Engineer: A histidine sits among valines and a leucine on a strand of our target, an MBL fold metallo-hydrolase from Chloroflexota. The target sequence is: MEIMWLGHAAFRLRGRGQTIYIDPVEMEYCEAKAKHLFDSPEKADIILLTHHHTDHCNLDSFKRMRTPSTVIVGPQGCREKLPAVLHEVAPGDAVTIGGTTIRAVHAYNITRQRAPGTPFHPRGSGVGYVVTVDGQTVYHAGDTEPIPEMADIGGVDVALLPVDDQYTMSPEEAMQCAVTVKAKVVIPMHYFDTSLERVLEAARATPDVQVRAMTVGDVAKL

The starting 63-residue minibinder is: MIETVFRIEKDGKKNKLTYIGEEPEMTPEEMIEMIKKVYPGYKIITMKVYEDGKLVKEEKFKN

A model of the two together, with the target as the first chain:
């Protein structure tokens, strides 16, 4: 399986003749290479949307890789942004599309709020994804803090974890979650103002977890 | 706006699929063939077609 980072929370997975995008959004704060990656992108078999926020679900971005046969998978909140097929999922749902198995899992905030009583990511409004292709498993956490349900994920080859420490996890929280989900490799994502140096420092507390820091446009092979 | 809503099932687990657009890119028959190809082992239970939110066609499938 190949994993390409498109910047922020955007990834392209390839395996068994399938092309899968997760949260394909072209973000301005990413390197100029991100714009090139969205100008003439490879067409998708599957697009996975974690939630409706515009840095994860953006029609102007994902329409570029869509075909009439592309399956778009997402929670109910993404429906109003779609001119195409939506396979609606909630936490606990699972589906097999072609040779790809997709589990939707919980992703939410516990302490981080837009305003008192208003979490940035309310429980039940968004999902993370556990994607299995050719026996290899990738966990994309979506936008989440550490949550109890992560203990039920059951081990993954790669975890794609947010590290921005404002809307989602701190680097330290992300490394603890990597242990909880039994990840062999962590690819940090969703940085905003968080530095790679802080992520690498946090990783010293979890020596059995390999951090693979990617540059936008890099490809990791599993 | 035309919406074609499928209910599909595998191993007792139900899923909802919605094709949305002003001018559908596929006929209902093409959508059914695409679902059979893309969702291996799933059964199509129902199809409902809505025009501007109004139900205009419904089919129940024999499995």
């Amino acid at each position: 399986m190949e994993i390409m980072w498109l910047g922020h929370a955007a990834f392209r997975l390839r395996g068994r003749g399938q092309t899968i995008y997760i949260d394909p959004v072209e973000m301005e704060y990413c390197e100029a290479k991100a714009k090139h990656l969205f100008d003439s992108p490879e067409k998708a078999d599957i697009i996975l949307l974690t939630h409706h926020h515009t840095d994860h679900c953006n029609l102007d971005s994902f329409k570029r890789m869509r075909t009439p046969s592309t399956v778009i998978v997402g929670p109910q909140g993404c429906r109003e942004k779609l001119p195409a097929v939506l396979h609606e999922v909630a936490p606990g749902d699972a589906v097999t599309i072609g040779g790809t198995t997709i589990r939707a899992v919980h992703a939410y905030n516990i302490t981080r709020q837009r305003a008192p009583g208003t979490p940035f990511h309310p429980r039940g409004s968004g999902v993370g994804y556990v994607v299995t292709v050719d026996g290899q498993t990738v966990y994309h956490a979506g936008d989440t803090e550490p949550i109890p349900e992560m203990a039920d994920i059951g081990g993954v080859d790669v975890a794609l974890l947010p590290v921005d420490d404002q809307y989602t996890m701190s680097p330290e929280e992300a490394m603890q979650c990597a242990v909880t989900v039994k990840a062999k490799v962590v690819i940090p994502m969703h940085y905003f103002d968080t530095s790679l140096e802080r992520v690498l420092e946090a990783a010293r507390a979890t020596p059995d977890v390999q951090v693979r820091a990617m540059t936008v446009g890099d490809v990791a092979k599993l | 706006m035309i919406e074609t809503v499928f209910r599909i099932e595998k191993d007792g687990k139900k899923n909802k699929l919605t094709y949305i657009g002003e001018e559908p890119e596929m006929t209902p028959e093409e959508m059914i063939e695409m679902i059979k190809k893309v969702y291996p082992g799933y059964k199509i239970i129902t199809m409902k077609v809505y025009e501007d939110g109004k139900l205009v066609k419904e089919e129940k499938f024999k499995n």

How does it meet that histidine?

Analyst: All structures and outcomes here are computed, and none reflects a measured affinity. The binder's second strand pairs with the target's strand through backbone hydrogen bonds, while binder Asn15 and Tyr39 hydrogen-bond to the histidine, His87. Binder Glu25 forms a salt bridge with target Arg66.

Engineer: What happens to binding if we go with Lys10→Gln + Met34→Leu + Val38→Asn?

Analyst: It is predicted to improve. On the binder's helix, Leu34 rests against target Ser69 as methionine did. Asn38 keeps the backbone bond to target Gly98 and adds contact with Val71. Position 10 makes no lasting contact either way. No change can be credited alone, and all three enter the template, our running best.

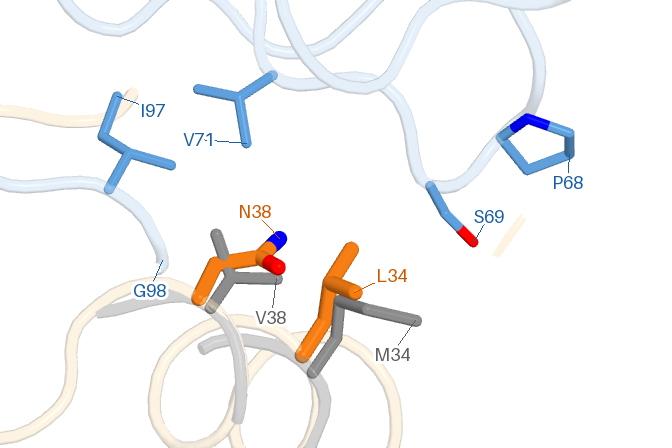
Val38→Asn and Met34→Leu near target Ser69, Val71 and Gly98, with old side chains gray, new ones orange and target residues blue. Dashes in these pictures mark polar contacts in a single prediction; the text follows the consensus of the predictions, so the two can differ.

Engineer: Could Asn15→Gln + Tyr19→Phe cost the binder some of its grip?

Analyst: No, the predicted grip tightens greatly. Gln15 keeps the His87 hydrogen bond and, perhaps through its extra length, reaches target Val95 and the Ala94 backbone. Phe19 stays on target Val85 but leaves Ala84. Elsewhere, binder Ile20 gains Leu86, Asn38 trades Val71 for Ile97, and Lys16 loses its backbone bond to Glu88. Both changes carry forward.

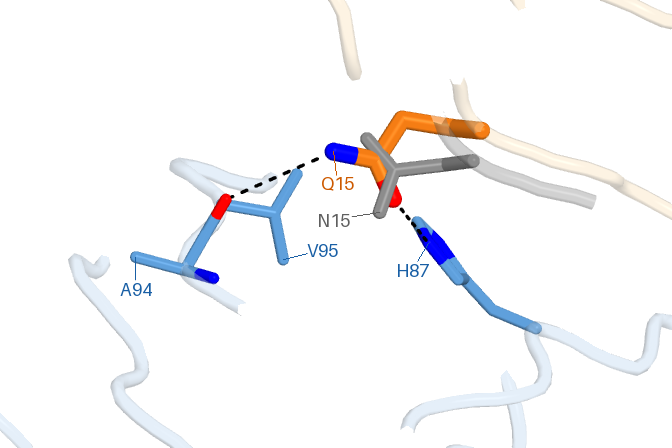
Asn15→Gln beside target His87, Ala94 and Val95.

Engineer: Is the Phe19→Ala + Ile20→Pro + Tyr42→Trp variant a weaker or stronger partner?

Analyst: Much weaker in the prediction, with no reliable placement on the target. Binder Ile20 bonded to the backbone of target Ala84, and proline, lacking an amide hydrogen, plausibly disrupts that pairing. Alanine also removes the ring covering Val85. Binder Tyr42, in a loop, only grazed Val95.

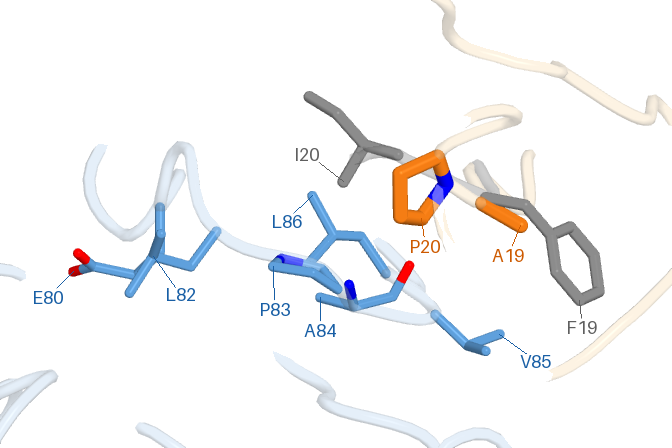
Ile20→Pro and Phe19→Ala, overlaid on the template's pose, near target Ala84, Val85 and Leu86.

Engineer: What would you expect from Met26→Leu + Tyr42→Phe?

Analyst: Expect much weaker binding. In the binder's loop, Leu26 keeps target Pro68 but loses Ser69, and Phe42 gives up tyrosine's faint touch on Val95. Those small losses don't readily explain so large a drop.

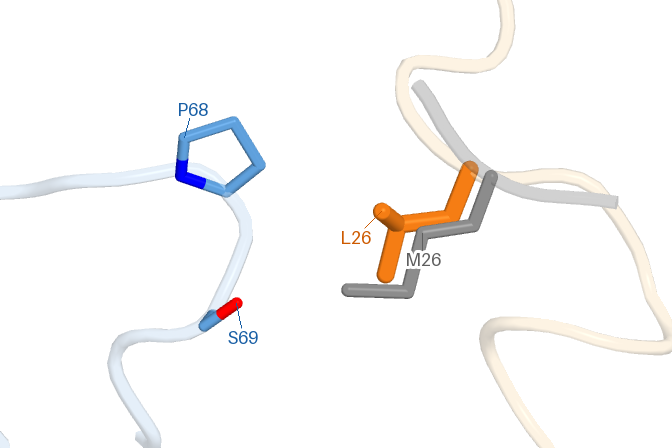
Met26→Leu beside target Pro68 and Ser69.

Engineer: What happens with Phe19→Leu + Leu34→Val + Tyr42→Arg?

Analyst: Predicted binding gets far weaker, and the binder's position becomes uncertain. Smaller side chains replace those on target Val85 and Ser69, while a charge arrives near Val95. Poorer packing is possible, but the effects can't be separated.

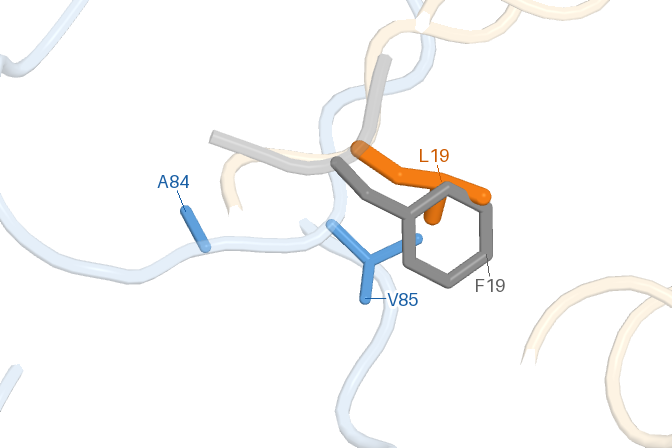
Phe19→Leu, overlaid on the template's pose, near target Ala84 and Val85.

Engineer: Could Gln15→Asn + Glu25→Asp loosen the grip?

Analyst: Yes, the modelled grip loosens sharply, leaving no dependable arrangement. Each side chain keeps its chemistry but loses a carbon, which may impair its reach toward target Ala94 or Arg66. Earlier designs docked with Asn15, so suspicion leans toward Asp25 or the combination.

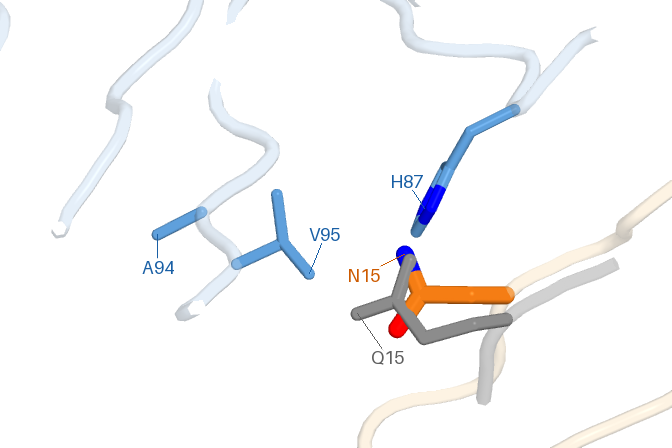
Gln15→Asn beside target His87, Ala94 and Val95.

Engineer: Is Lys16→Tyr + Leu17→Ile + Glu25→Tyr a weaker or stronger partner?

Analyst: Far weaker, the prediction suggests, with no trustworthy docking. Tyrosine cannot replace the binder's salt bridge to target Arg66. Isoleucine also reshapes the side chain lying against His87, whereas binder Lys16 only brushed the target.

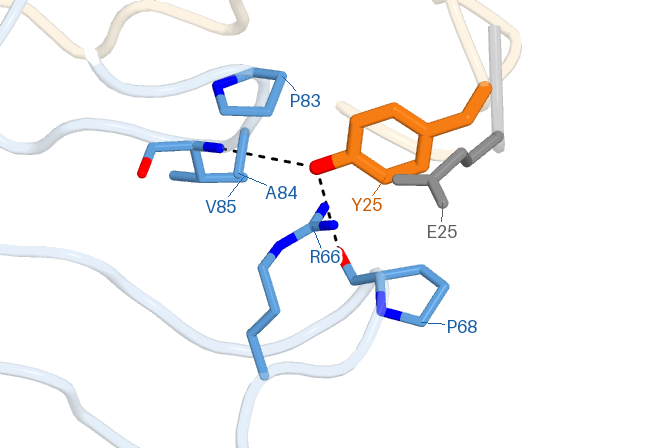
Glu25→Tyr near target Arg66, Pro68 and Pro83.

Engineer: What would you expect from Lys16→Ala + Leu17→Lys + Leu34→Met?

Analyst: Expect a steep fall in binding, with no convincing complex. Met34 was accommodated at the start, so the strand changes are likelier causes. Lysine puts a charge where binder Leu17 lay against target His87, in largely nonpolar surroundings.

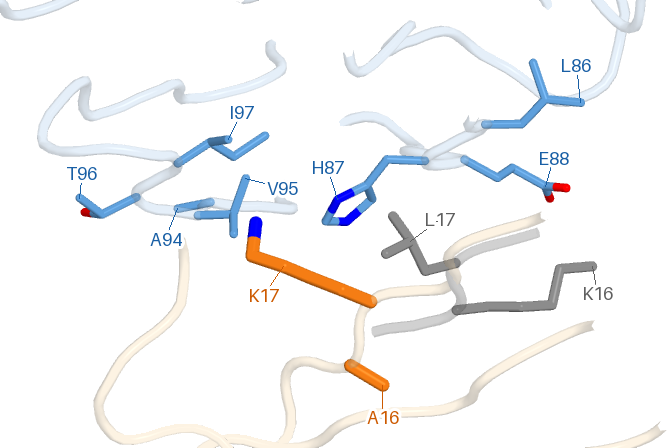
Leu17→Lys and Lys16→Ala, overlaid on the template's pose, near target Leu86, His87 and Glu88.

Engineer: What happens if we go with Gly21→Ala + Met26→Leu + Glu33→Ala?

Analyst: Predicted binding improves, and this becomes the template. Ala21 adds a light touch on target Pro83, Leu26 again keeps only Pro68, and position 33 stays clear of the target. Alanine might steady the binder's strand or helix. Leu26 is evidently acceptable here, which points to Phe42 or the pairing in its earlier setback.

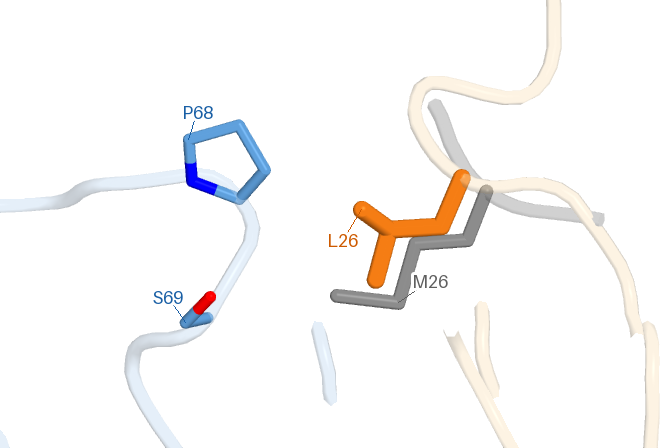
Met26→Leu next to target Pro68 and Ser69.

Engineer: Could Ala21→Glu + Leu34→Phe cost some grip?

Analyst: Yes, a great deal, as modelled. Phe34 extends beyond target Ser69 to Val71 and Val85, but Glu21 leaves Pro83, binder Glu25 loses Arg66 and Pro68, and Ile20 loses Leu86. The larger ring may gain its contacts by displacing more useful ones.

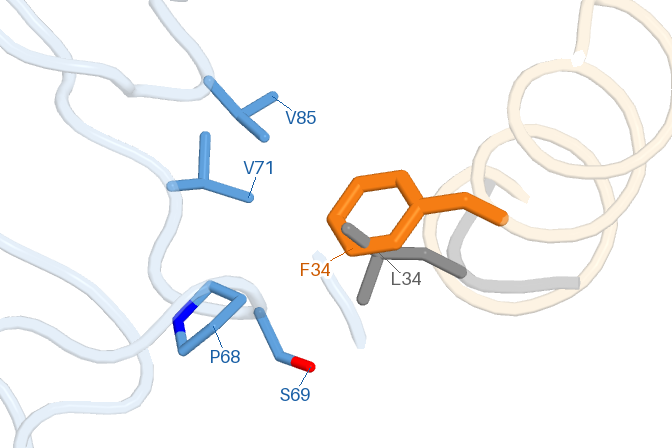
Leu34→Phe near target Ser69, Val71 and Val85.

Engineer: Is Tyr42→Ala + Glu51→Val + Lys62→Asn a weaker or stronger partner?

Analyst: Much weaker, by prediction. Ala42 drops the slight contact with target Val95, and binder positions 51 and 62 have no stable contact before or after. Binder Gln10 gains Thr96 while Asn38 loses Ile97. These shifts offer no clear explanation.

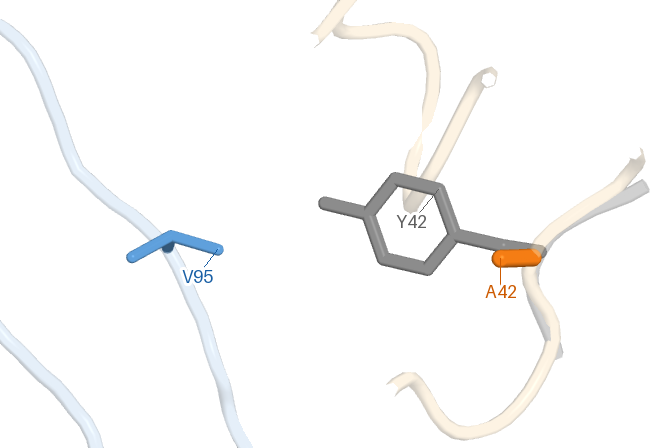
Tyr42→Ala near target Val95.

Engineer: What would you expect from Lys13→Ile + Ala21→Ile + Leu34→Ile?

Analyst: Expect far weaker binding, without a well-defined placement. Binder Lys13 and Ala21 only skimmed target Ala94 and Pro83. Isoleucine branches near the backbone, so it may crowd position 21 or suit the helix over Ser69 less well than leucine.

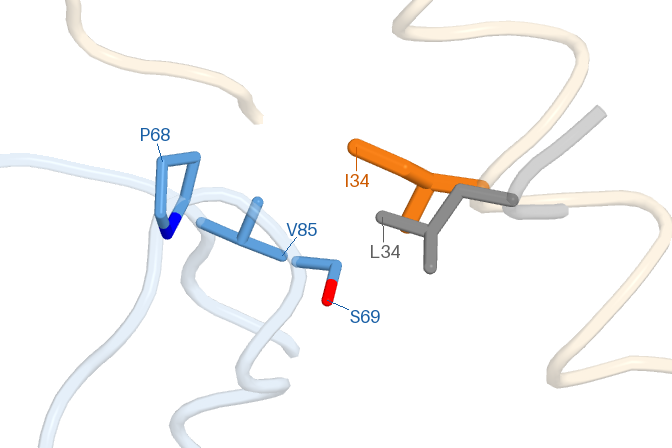
Leu34→Ile near target Pro68, Ser69 and Val85.

Engineer: What happens with Phe6→Trp + Glu51→Val?

Analyst: Computed binding gets much weaker, though neither binder position holds the target before or after. Binder Phe19 gains Ala84, while Ile20 loses Leu86 and Glu25 loses Pro83. An indirect effect through the binder's sheet is possible. Val51 appears in two poor variants, but never alone.

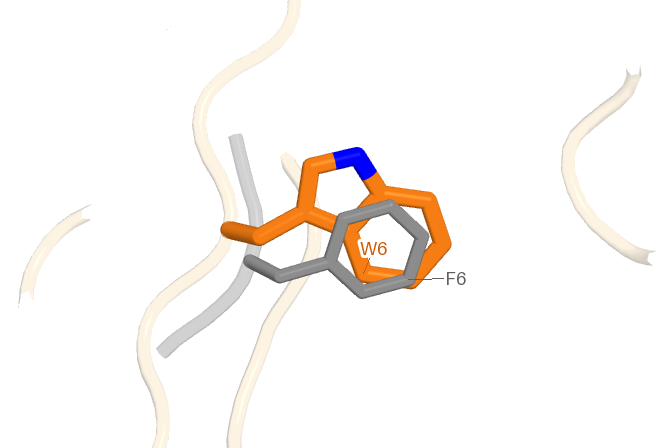
Phe6→Trp, with no target residue close enough to draw.

Engineer: Could Glu25→Lys + Leu26→Ile weaken the grip?

Analyst: Yes, the predicted grip loosens drastically, and no credible complex emerges. Lysine puts a positive charge where glutamate paired with target Arg66, so repulsion is a likely contributor. Isoleucine also alters the side chain that met Pro68.

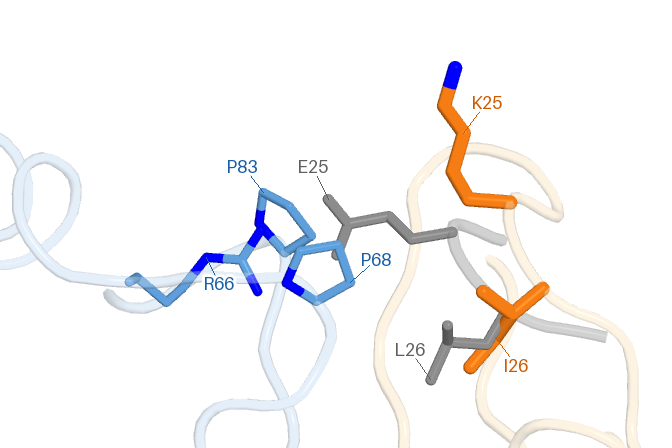
Glu25→Lys and Leu26→Ile, overlaid on the template's pose, near target Arg66, Pro68 and Pro83.

Engineer: Is Ile8→Phe + Tyr42→Ala a weaker or stronger partner?

Analyst: Apparently neither: predicted binding is about the same, so the template stays. Neither new side chain holds the target, though binder Gln10 gains a bond to the Thr96 backbone and Leu17 gains Val85. Tyr42 is thus dispensable in this setting, making Ala42 alone a doubtful explanation for the earlier drop.

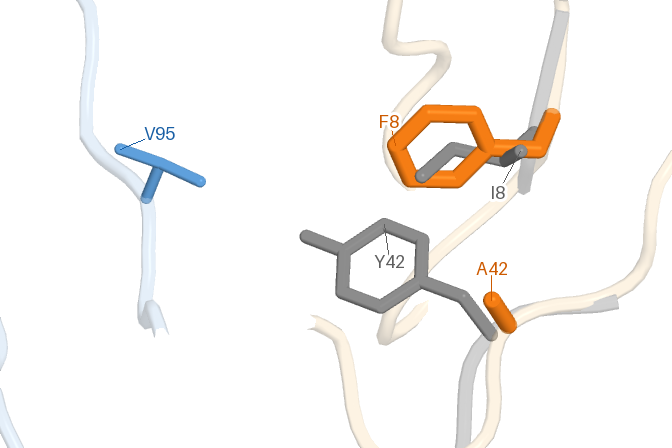
Tyr42→Ala and Ile8→Phe, with target Val95.

Engineer: Which design comes out best overall?

Analyst: The one carrying Lys10→Gln + Asn15→Gln + Tyr19→Phe + Gly21→Ala + Met26→Leu + Glu33→Ala + Met34→Leu + Val38→Asn. It is predicted to bind far better than the start, through a confidently modelled interface. Its sequence is: MIETVFRIEQDGKKQKLTFIAEEPELTPEEMIALIKKNYPGYKIITMKVYEDGKLVKEEKFKN

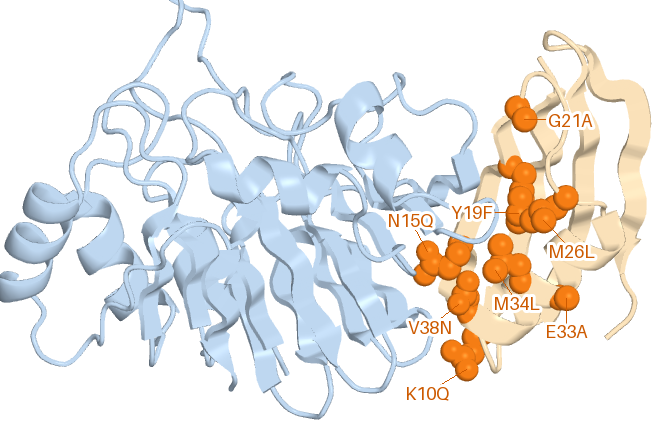
The final complex, with the target pale blue, the binder pale orange and side chains that differ from the start as orange spheres.

Engineer: What does this target want from a binder?

Analyst: The predictions favor a paired strand, with binder Thr18 and Ile20 bonding to the backbone of target Leu86 and Ala84. Around His87, they favor hydrogen bonds from Gln15 and Tyr39, both also lying against Val95, plus nonpolar Leu17. Aromatic Phe19 covers Val85, and Ile20 meets Leu82 and Leu86. A full-length acid, Glu25, pairs with Arg66, leucines 26 and 34 rest on Pro68 and Ser69, and Asn38 meets Ile97 and Gly98.

They disfavor proline in the paired strand, charge at 17, smaller side chains at 19, larger ones at 21, an aromatic ring or branching near the backbone at 34, and shortening, neutralizing or reversing the acid at 25. Because the changes come in groups, each of these warnings remains an inference.